Scientist: The target is a bacterial dTMP kinase: MSSKLCPKIILEGTRLTLKTEIAFALNEHPRIVGPRRYQYHSPVISAEWCAFTNYPWGRGLINFEPQEEELAMETYRTWARLFELLKYYSWIIDRFHISTVAYQLQAHGRRYDFRWLEERLMPLGFHVVFCTRKPESFARAREERIKVSGKPSQYDNVDVFVNEQELVRSLVGGSLLPHMELDISDSNVPKAVERIADWLESVGGLYAQY

The starting antibody Fv is: VH: QVQLQESGPGLVAPSQSLSITCTVSGFSLTRYDVNWVRQPPGKGLEWLGMILTSGNVFYNSALKSRLSISKDNSKSQVFLKMNSLHTDDTARYYCARDDNEAMDYWGQGTTLTVSS VL: DIVLTQSPASLSASVGETVTITCRASGNVKNYLAWYQQKQGKSPQLLVYYASSLADGVPSRFSGSGSGTQYSLKINSLQPDDFGSYYCQHSYEAPFTFGGGTKLEIK

A model of the two together, with the target as the first chain:
Amino acid sequence: MSSKLCPKIILEGTRLTLKTEIAFALNEHPRIVGPRRYQYHSPVISAEWCAFTNYPWGRGLINFEPQEEELAMETYRTWARLFELLKYYSWIIDRFHISTVAYQLQAHGRRYDFRWLEERLMPLGFHVVFCTRKPESFARAREERIKVSGKPSQYDNVDVFVNEQELVRSLVGGSLLPHMELDISDSNVPKAVERIADWLESVGGLYAQY
Amino acid sequence: QVQLQESGPGLVAPSQSLSITCTVSGFSLTRYDVNWVRQPPGKGLEWLGMILTSGNVFYNSALKSRLSISKDNSKSQVFLKMNSLHTDDTARYYCARDDNEAMDYWGQGTTLTVSS
Amino acid sequence: DIVLTQSPASLSASVGETVTITCRASGNVKNYLAWYQQKQGKSPQLLVYYASSLADGVPSRFSGSGSGTQYSLKINSLQPDDFGSYYCQHSYEAPFTFGGGTKLEIK
Repeated sequence: MSSKLCPKIILEGTRLTLKTEIAFALNEHPRIVGPRRYQYHSPVISAEWCAFTNYPWGRGLINFEPQEEELAMETYRTWARLFELLKYYSWIIDRFHISTVAYQLQAHGRRYDFRWLEERLMPLGFHVVFCTRKPESFARAREERIKVSGKPSQYDNVDVFVNEQELVRSLVGGSLLPHMELDISDSNVPKAVERIADWLESVGGLYAQY
Repeated sequence: QVQLQESGPGLVAPSQSLSITCTVSGFSLTRYDVNWVRQPPGKGLEWLGMILTSGNVFYNSALKSRLSISKDNSKSQVFLKMNSLHTDDTARYYCARDDNEAMDYWGQGTTLTVSS
Repeated sequence: DIVLTQSPASLSASVGETVTITCRASGNVKNYLAWYQQKQGKSPQLLVYYASSLADGVPSRFSGSGSGTQYSLKINSLQPDDFGSYYCQHSYEAPFTFGGGTKLEIK
């Protein structure tokens, strides 16, 4: 039986793990989206977008305040429903519920349970790619960014990223969704996309199974 | 072999400071949060605070001004400091590992007596 | 802060009986509710987490239930080793407060 490519990919990880670059590369890759001119699907979506306030650096699905909790949960329910209705679309998500759990716990000591969401996503074939770096790679990645964009400085302790990565690893490990860890220490996005495609093929994540 | 062990001074005078150390083994402080809990003699459990893997700390609201929790990941140690001790701070002090939903491993606790 | 109220504060029962301990929260704790057992002179031990999940090694005669603001711990067919104190605790939003405890004594 000929099946449509419709992988559904959630990218998780800390800053400096090239999730956005990987998301865009996936959305152009024939193994993920097929021949470009014959396939049309939603662009990259993200929970990181600050959609709840009318100003830069505002609030959204990841960093909402208590008064916005119901708006955030309704937004997640609405996305889940859309995914159920449009189940043959390829979805590429640059951060989603796992980032929300990590942020809310770190910032507010507040826990959120998204098992209900994962139970709805799992039969649709959603897969998590956890983008990581070795600890020493964070230092190099930050140094390279500083050299290109500005003055070297006594910037943040890279242990912050290493520690956050460990929190996210724990949350990914508890996920009901199939997941892989993707070491991006070499910053090789084309190779990373091939590894994601290889993994999805091996676990049956490239095509619908309904 | 997950273990947590508290060590502290045992007896301290009022108005002075307490320092208790929780030494852990069988797991990494980079992968698990740690809670502090106390129990006055004959009374119930009172949550004092939690240090996340990230180093962020949350405290008991009533005690927040007197508490400080920190850790040293390389030494596998978590520290509880409490200032301005009162006699009603007399209690057994526990540290406990958090598996993200509950405290699955507890230390034996160490007794602090605050006496003038 | 979310306050947990346990009922009863003390309870007498015989071996073989079934008992239920309740925990009422002042706000929704979203099933982030755990139960601990503490025997005289010992550290607390986890029995139930996330409202109804049994911790490893806990006998199936223990069960947790509830949602929202109302939670229960049920102990079927009490054994001599079950006597002691029981505490609920929420872990929904810091501070992660405990209930006042329930002392279970042999009749």

Where do they meet?

Colleague: At target helices carrying L105, Q106, R115, E166 and L167, and the loop from G109 to D113. I mark antibody residues HC or LC, numbered sequentially along each chain; unmarked residues are the target's. HC D98 and HC E101 form salt bridges with R111 and R115, while the light chain lines the loop. All structures and binding effects here are computed, not measured.

Scientist: What does HC E101D with LC A94Q/F96L do?

Colleague: It ranks far worse than the start. No reliable complex is predicted, so the cause is unclear. It shortens the acid paired with R115 and enlarges LC A94, whose backbone bonds to G109.

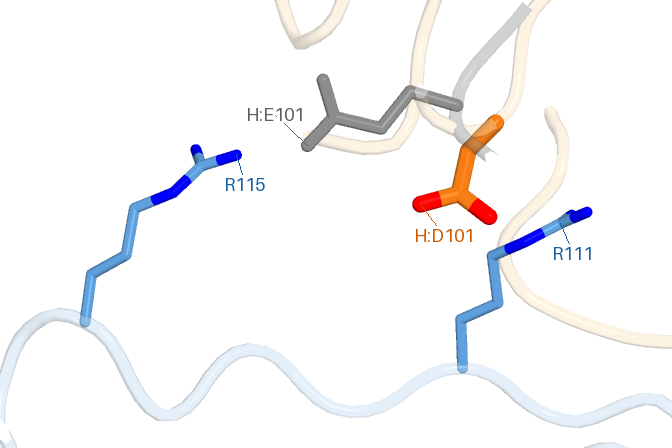
HC E101D overlaid on the earlier pose near R111 and R115, with the old side chain gray, the new orange and target residues blue. The close-ups each come from a single predicted structure, whose polar contacts are dashed; the text goes by what most predictions agree on, which may be fewer bonds.

Scientist: And HC S54L with LC Y32D/Y50W/Y92D?

Colleague: Predicted affinity is far lower, with no trustworthy placement. HC S54 hydrogen-bonded to Q106, and the tyrosines to E69 and the loop. The new acids may be repelled by E69 and D113.

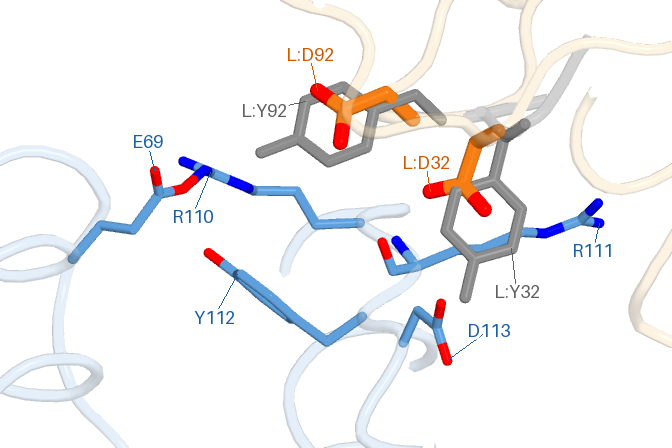
LC Y92D and LC Y32D with E69 and R110 to D113.

Scientist: How about HC S54N/N100Q with LC A94G?

Colleague: This mutant also ranks far worse, its binding geometry uncertain. The original residues bonded to Q106, R111 and G109, respectively. Glycine might loosen CDR-L3, but no mutation is isolated.

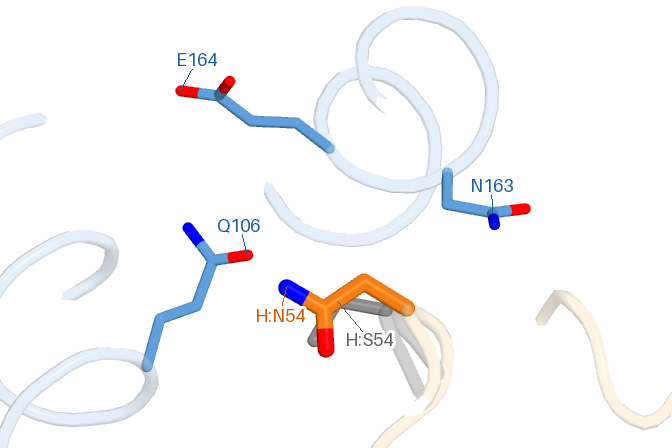
HC S54N overlaid on the earlier pose near Q106, N163 and E164.

Scientist: What about HC D33F alone?

Colleague: The modelled interface improves greatly, making this the running best. The CDR-H1 aspartate only grazed R111, whereas phenylalanine rests against L105 and L167. Covering those greasy side chains probably explains the gain.

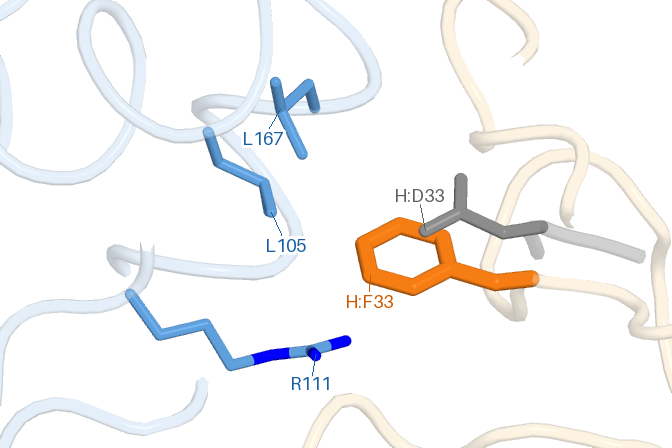
HC D33F with L105, R111 and L167.

Scientist: On that background, HC L52D/T53N/S54G with LC F96H?

Colleague: It is predicted to diminish binding sharply, and no convincing complex emerges. HC L52 lay against L105 and Q106, where a charge plausibly fits poorly. Glycine also removes the hydroxyl of HC S54, which bonded to Q106.

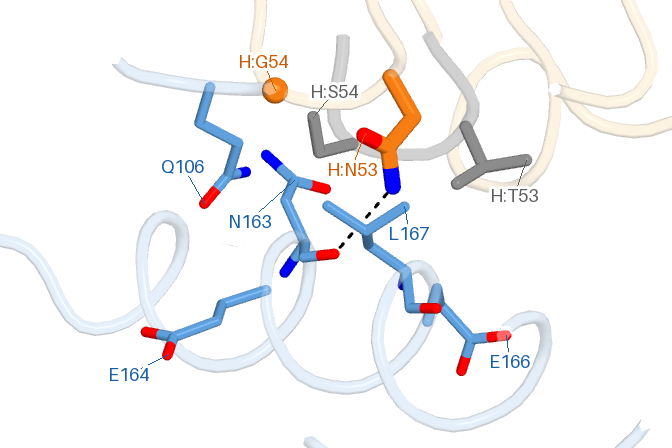
HC S54G and HC T53N with Q106, N163, E164, E166 and L167.

Scientist: What happens with LC Y92E?

Colleague: Predicted affinity is about level, so the running best stays. The hydrogen bond to E69 disappears, but the backbone pairing with R111 survives. That suggests the tyrosine side chain is dispensable in this background.

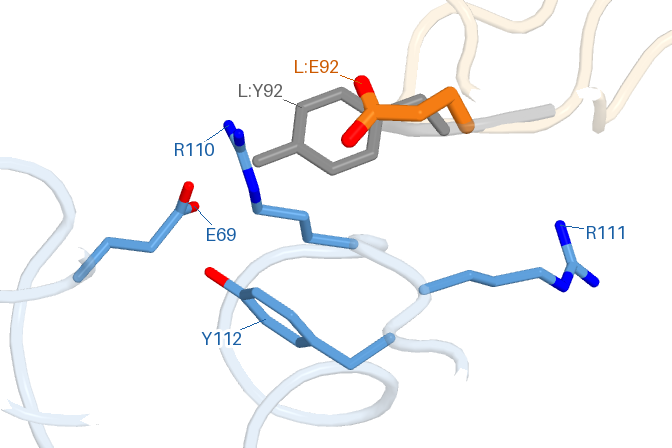
LC Y92E with E69, R110, R111 and Y112.

Scientist: And HC F58Y with LC Y50T/Y92F?

Colleague: The modelled interface deteriorates. HC Y58 bonds to the backbone of L105 and Q106, but HC S54 and HC N56 lose their bonds to Q106. LC T50 scarcely reaches D113, which the tyrosine held, and LC F92 trades the E69 bond for contact with R110 and Y112. The losses apparently outweigh the gains.

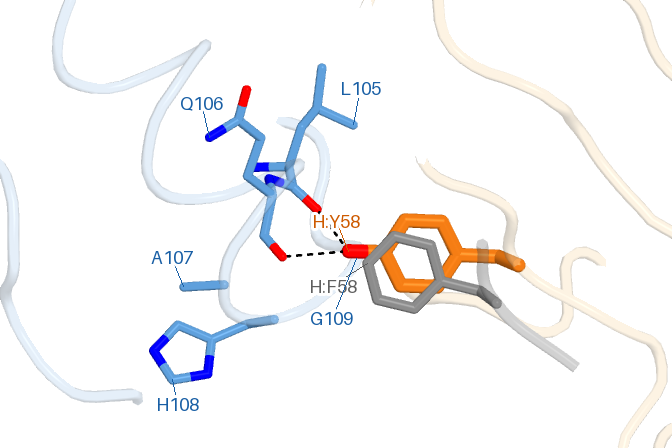
HC F58Y with the target stretch from L105 to G109.

Scientist: What does HC F33N do?

Colleague: It ranks worse. Asparagine gives up L105 and L167 and merely brushes R111, like the original aspartate. So the phenylalanine's benefit seems to involve hydrophobic contact, beyond simply removing a charge.

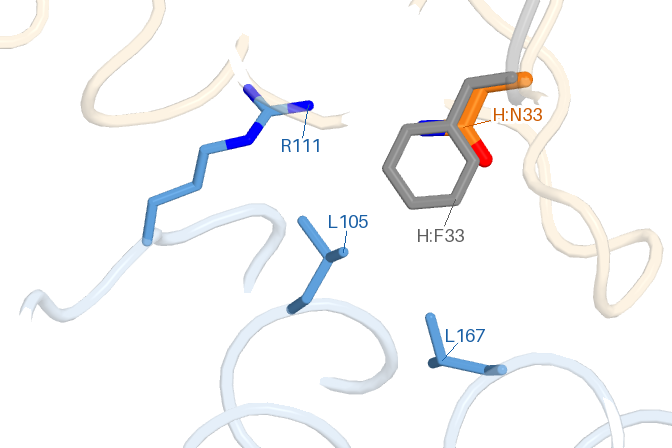
HC F33N with L105, R111 and L167.

Scientist: And HC N100P, in CDR-H3?

Colleague: The ranking hardly moves, and it isn't kept. Proline loses the hydrogen bond to R111, and LC Y50 lets go of D113. New bonds from HC T53 to E166 and S170 may compensate.

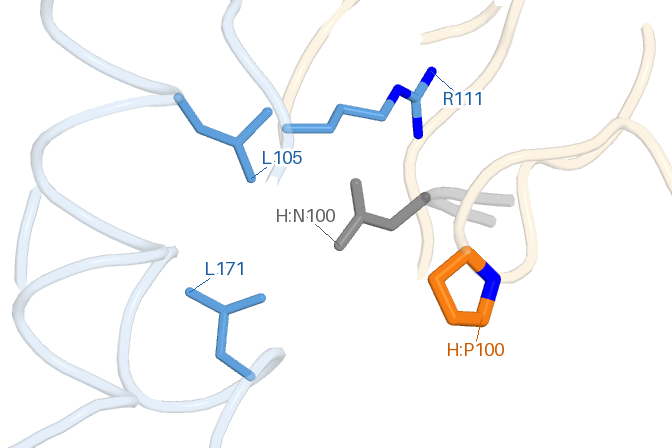
HC N100P with L105, R111 and L171.

Scientist: How does HC F33Y/M50D/F58E with LC F96H fare?

Colleague: Predicted affinity is much lower, without a dependable pose. Every change adds polarity, including at the ring against L105 and L167 and the ring against H108 and G109. Burying those polar groups could be costly.

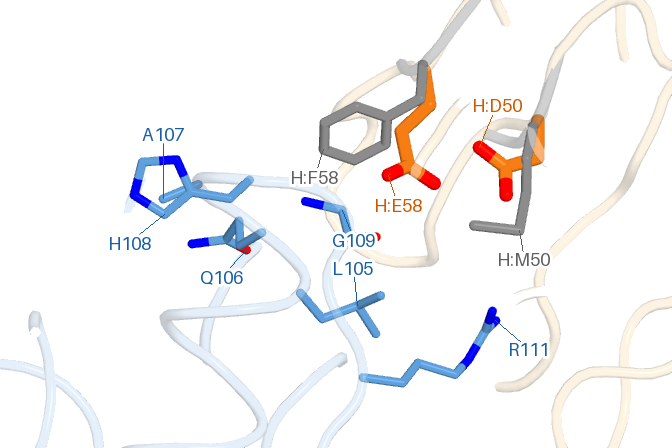
HC F58E and HC M50D overlaid on the earlier pose near L105 to G109 and R111.

Scientist: What about HC S54K/F58L with LC Y32N/S52D?

Colleague: It ranks far worse, and the antibody cannot be placed reliably. It removes aromatic rings that met the target loop and puts a long lysine where serine sat by Q106 and N163. Their separate effects are unknown.

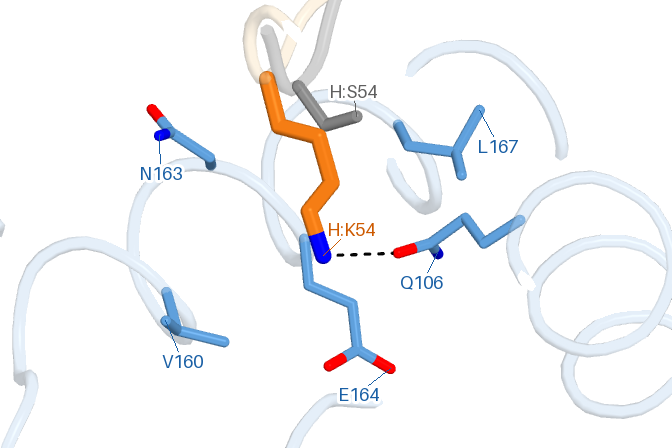
HC S54K with Q106, V160, N163, E164 and L167.

Scientist: And HC G55V/N56L/E101D with LC S91T?

Colleague: This is predicted to boost binding and becomes the running best. HC L56 replaces a hydrogen bond to Q106 with close contact, and HC V55 just reaches N163. LC T91 keeps its backbone bond to R111 and now leans against it. HC D101 retains the R115 salt bridge despite nearing the like-charged D113. Added nonpolar contact may help, though the credit belongs to the set.

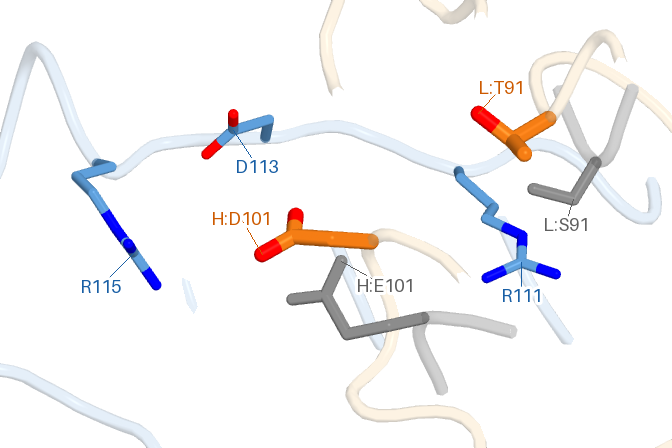
HC E101D and LC S91T with R111, D113 and R115.

Scientist: From there, HC V57I/A102E with LC E93Q?

Colleague: The modelled interface improves, giving a new running best. HC E102 adds a salt bridge to R115, which alanine could not make. LC Q93 exchanges its R110 salt bridge for hydrogen bonds to R110 and the H108 backbone. HC position 57 makes no lasting contact either way. HC F33 shifts from L105 toward S170 and L171, so the gain may have several sources.

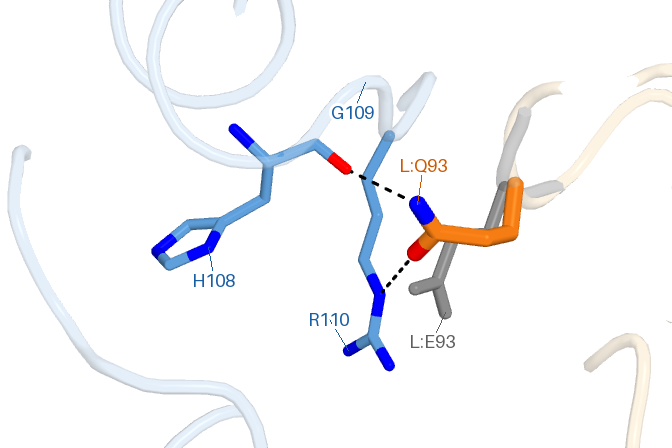
LC E93Q with H108, G109 and R110.

Scientist: What about HC R31S with LC Y32H/Y92W/Q93D?

Colleague: Predicted affinity is lower. HC S31 loses the arginine's bonds to S170 and G173. LC H32 moves its hydrogen bond from D113 to R111, and LC W92 drops the side-chain bonds to E69 and R110. LC D93 restores a salt bridge to R110 but loses H108, apparently too little compensation.

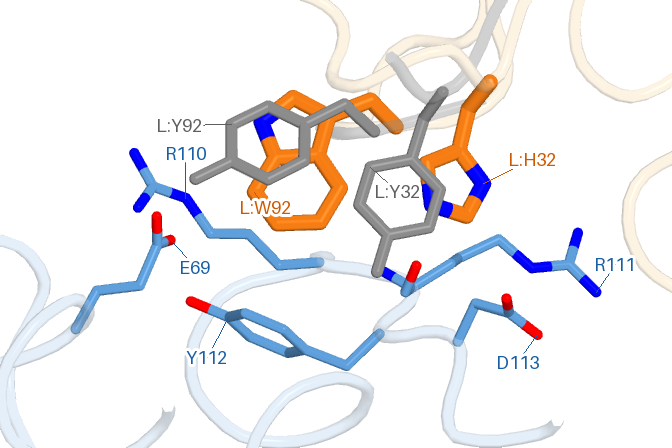
LC Y92W and LC Y32H with E69 and R110 to D113.

Scientist: And reverting with LC T91S?

Colleague: It ranks about the same, and threonine stays. In this background either residue only skims R111, so the methyl group seems unimportant. HC D101 switches its salt bridge from R115 to R111.

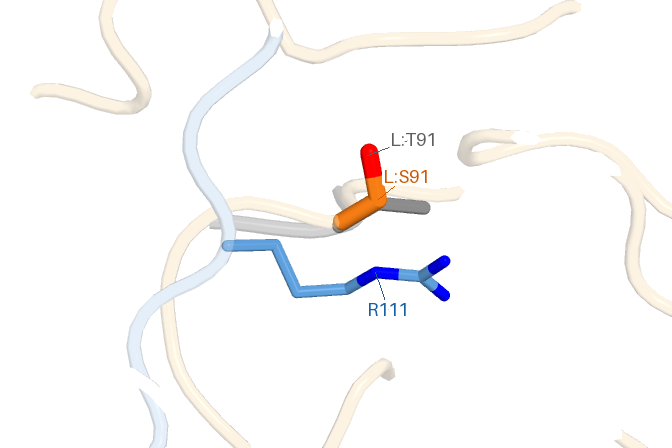
LC T91S with R111.

Scientist: How about HC F33H/D101Y with LC Y32F?

Colleague: The modelled interface deteriorates badly. HC H33 leaves L167 and L171, and HC Y101 abandons the R115 salt bridge for contact with L105 and R111. LC F32 stays against the loop but has no hydroxyl for the D113 backbone. HC R31 also loses S170 and G173. These losses probably add up.

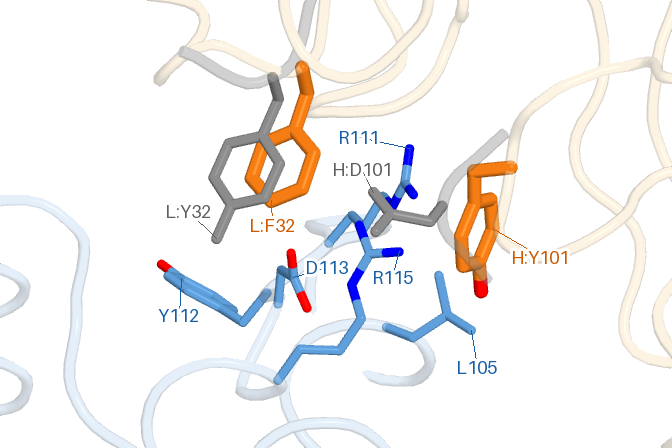
LC Y32F and HC D101Y with L105, R111, Y112, D113 and R115.

Scientist: What does HC D99N do?

Colleague: Predicted affinity is essentially unchanged, so it isn't adopted. The aspartate hardly reached G174 and the asparagine has no steady partner, suggesting this charge matters little.

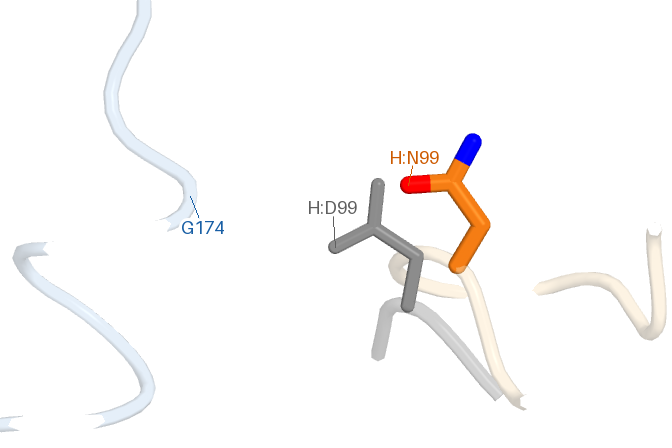
HC D99N with G174.

Scientist: Which design is best overall?

Colleague: The one carrying HC D33F/G55V/N56L/V57I/E101D/A102E and LC S91T/E93Q. It ranks far better than the start, with a confidently predicted interface.

Its sequence is: VH: QVQLQESGPGLVAPSQSLSITCTVSGFSLTRYFVNWVRQPPGKGLEWLGMILTSVLIFYNSALKSRLSISKDNSKSQVFLKMNSLHTDDTARYYCARDDNDEMDYWGQGTTLTVSS VL: DIVLTQSPASLSASVGETVTITCRASGNVKNYLAWYQQKQGKSPQLLVYYASSLADGVPSRFSGSGSGTQYSLKINSLQPDDFGSYYCQHTYQAPFTFGGGTKLEIK

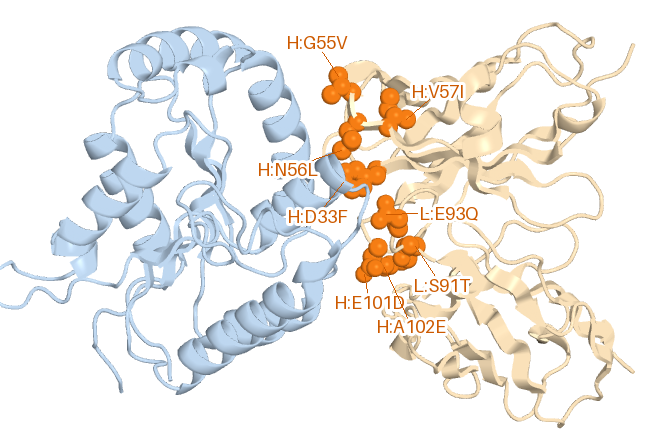
The final complex, with the target pale blue, the binder pale orange and side chains that differ from the start as orange spheres.

Scientist: So what does this target want from a binder?

Colleague: The predictions favor hydrophobic cover for L105, L167 and L171. Phenylalanine at HC 33 has the clearest support, accompanied by leucines at HC 52 and 56 and phenylalanine at HC 58. They also favor acids at HC 98, 101 and 102 facing R111 and R115, although that evidence comes from contacts and combined mutations.

The target loop is held by backbone bonds from LC 92 and 94, the hydroxyl of LC Y32 and the amide of LC Q93, while HC R31 reaches S170 and G173. HC 99, HC 100, LC 91 and LC 92 each tolerate the single substitution tried.

The predictions argue against small polar residues at HC 33, and more tentatively against new charges at HC 52 or 58. Every mutant replacing HC S54 or the rings at LC 32 or 96 ranks worse, always alongside other changes, so those are best left alone until tested singly.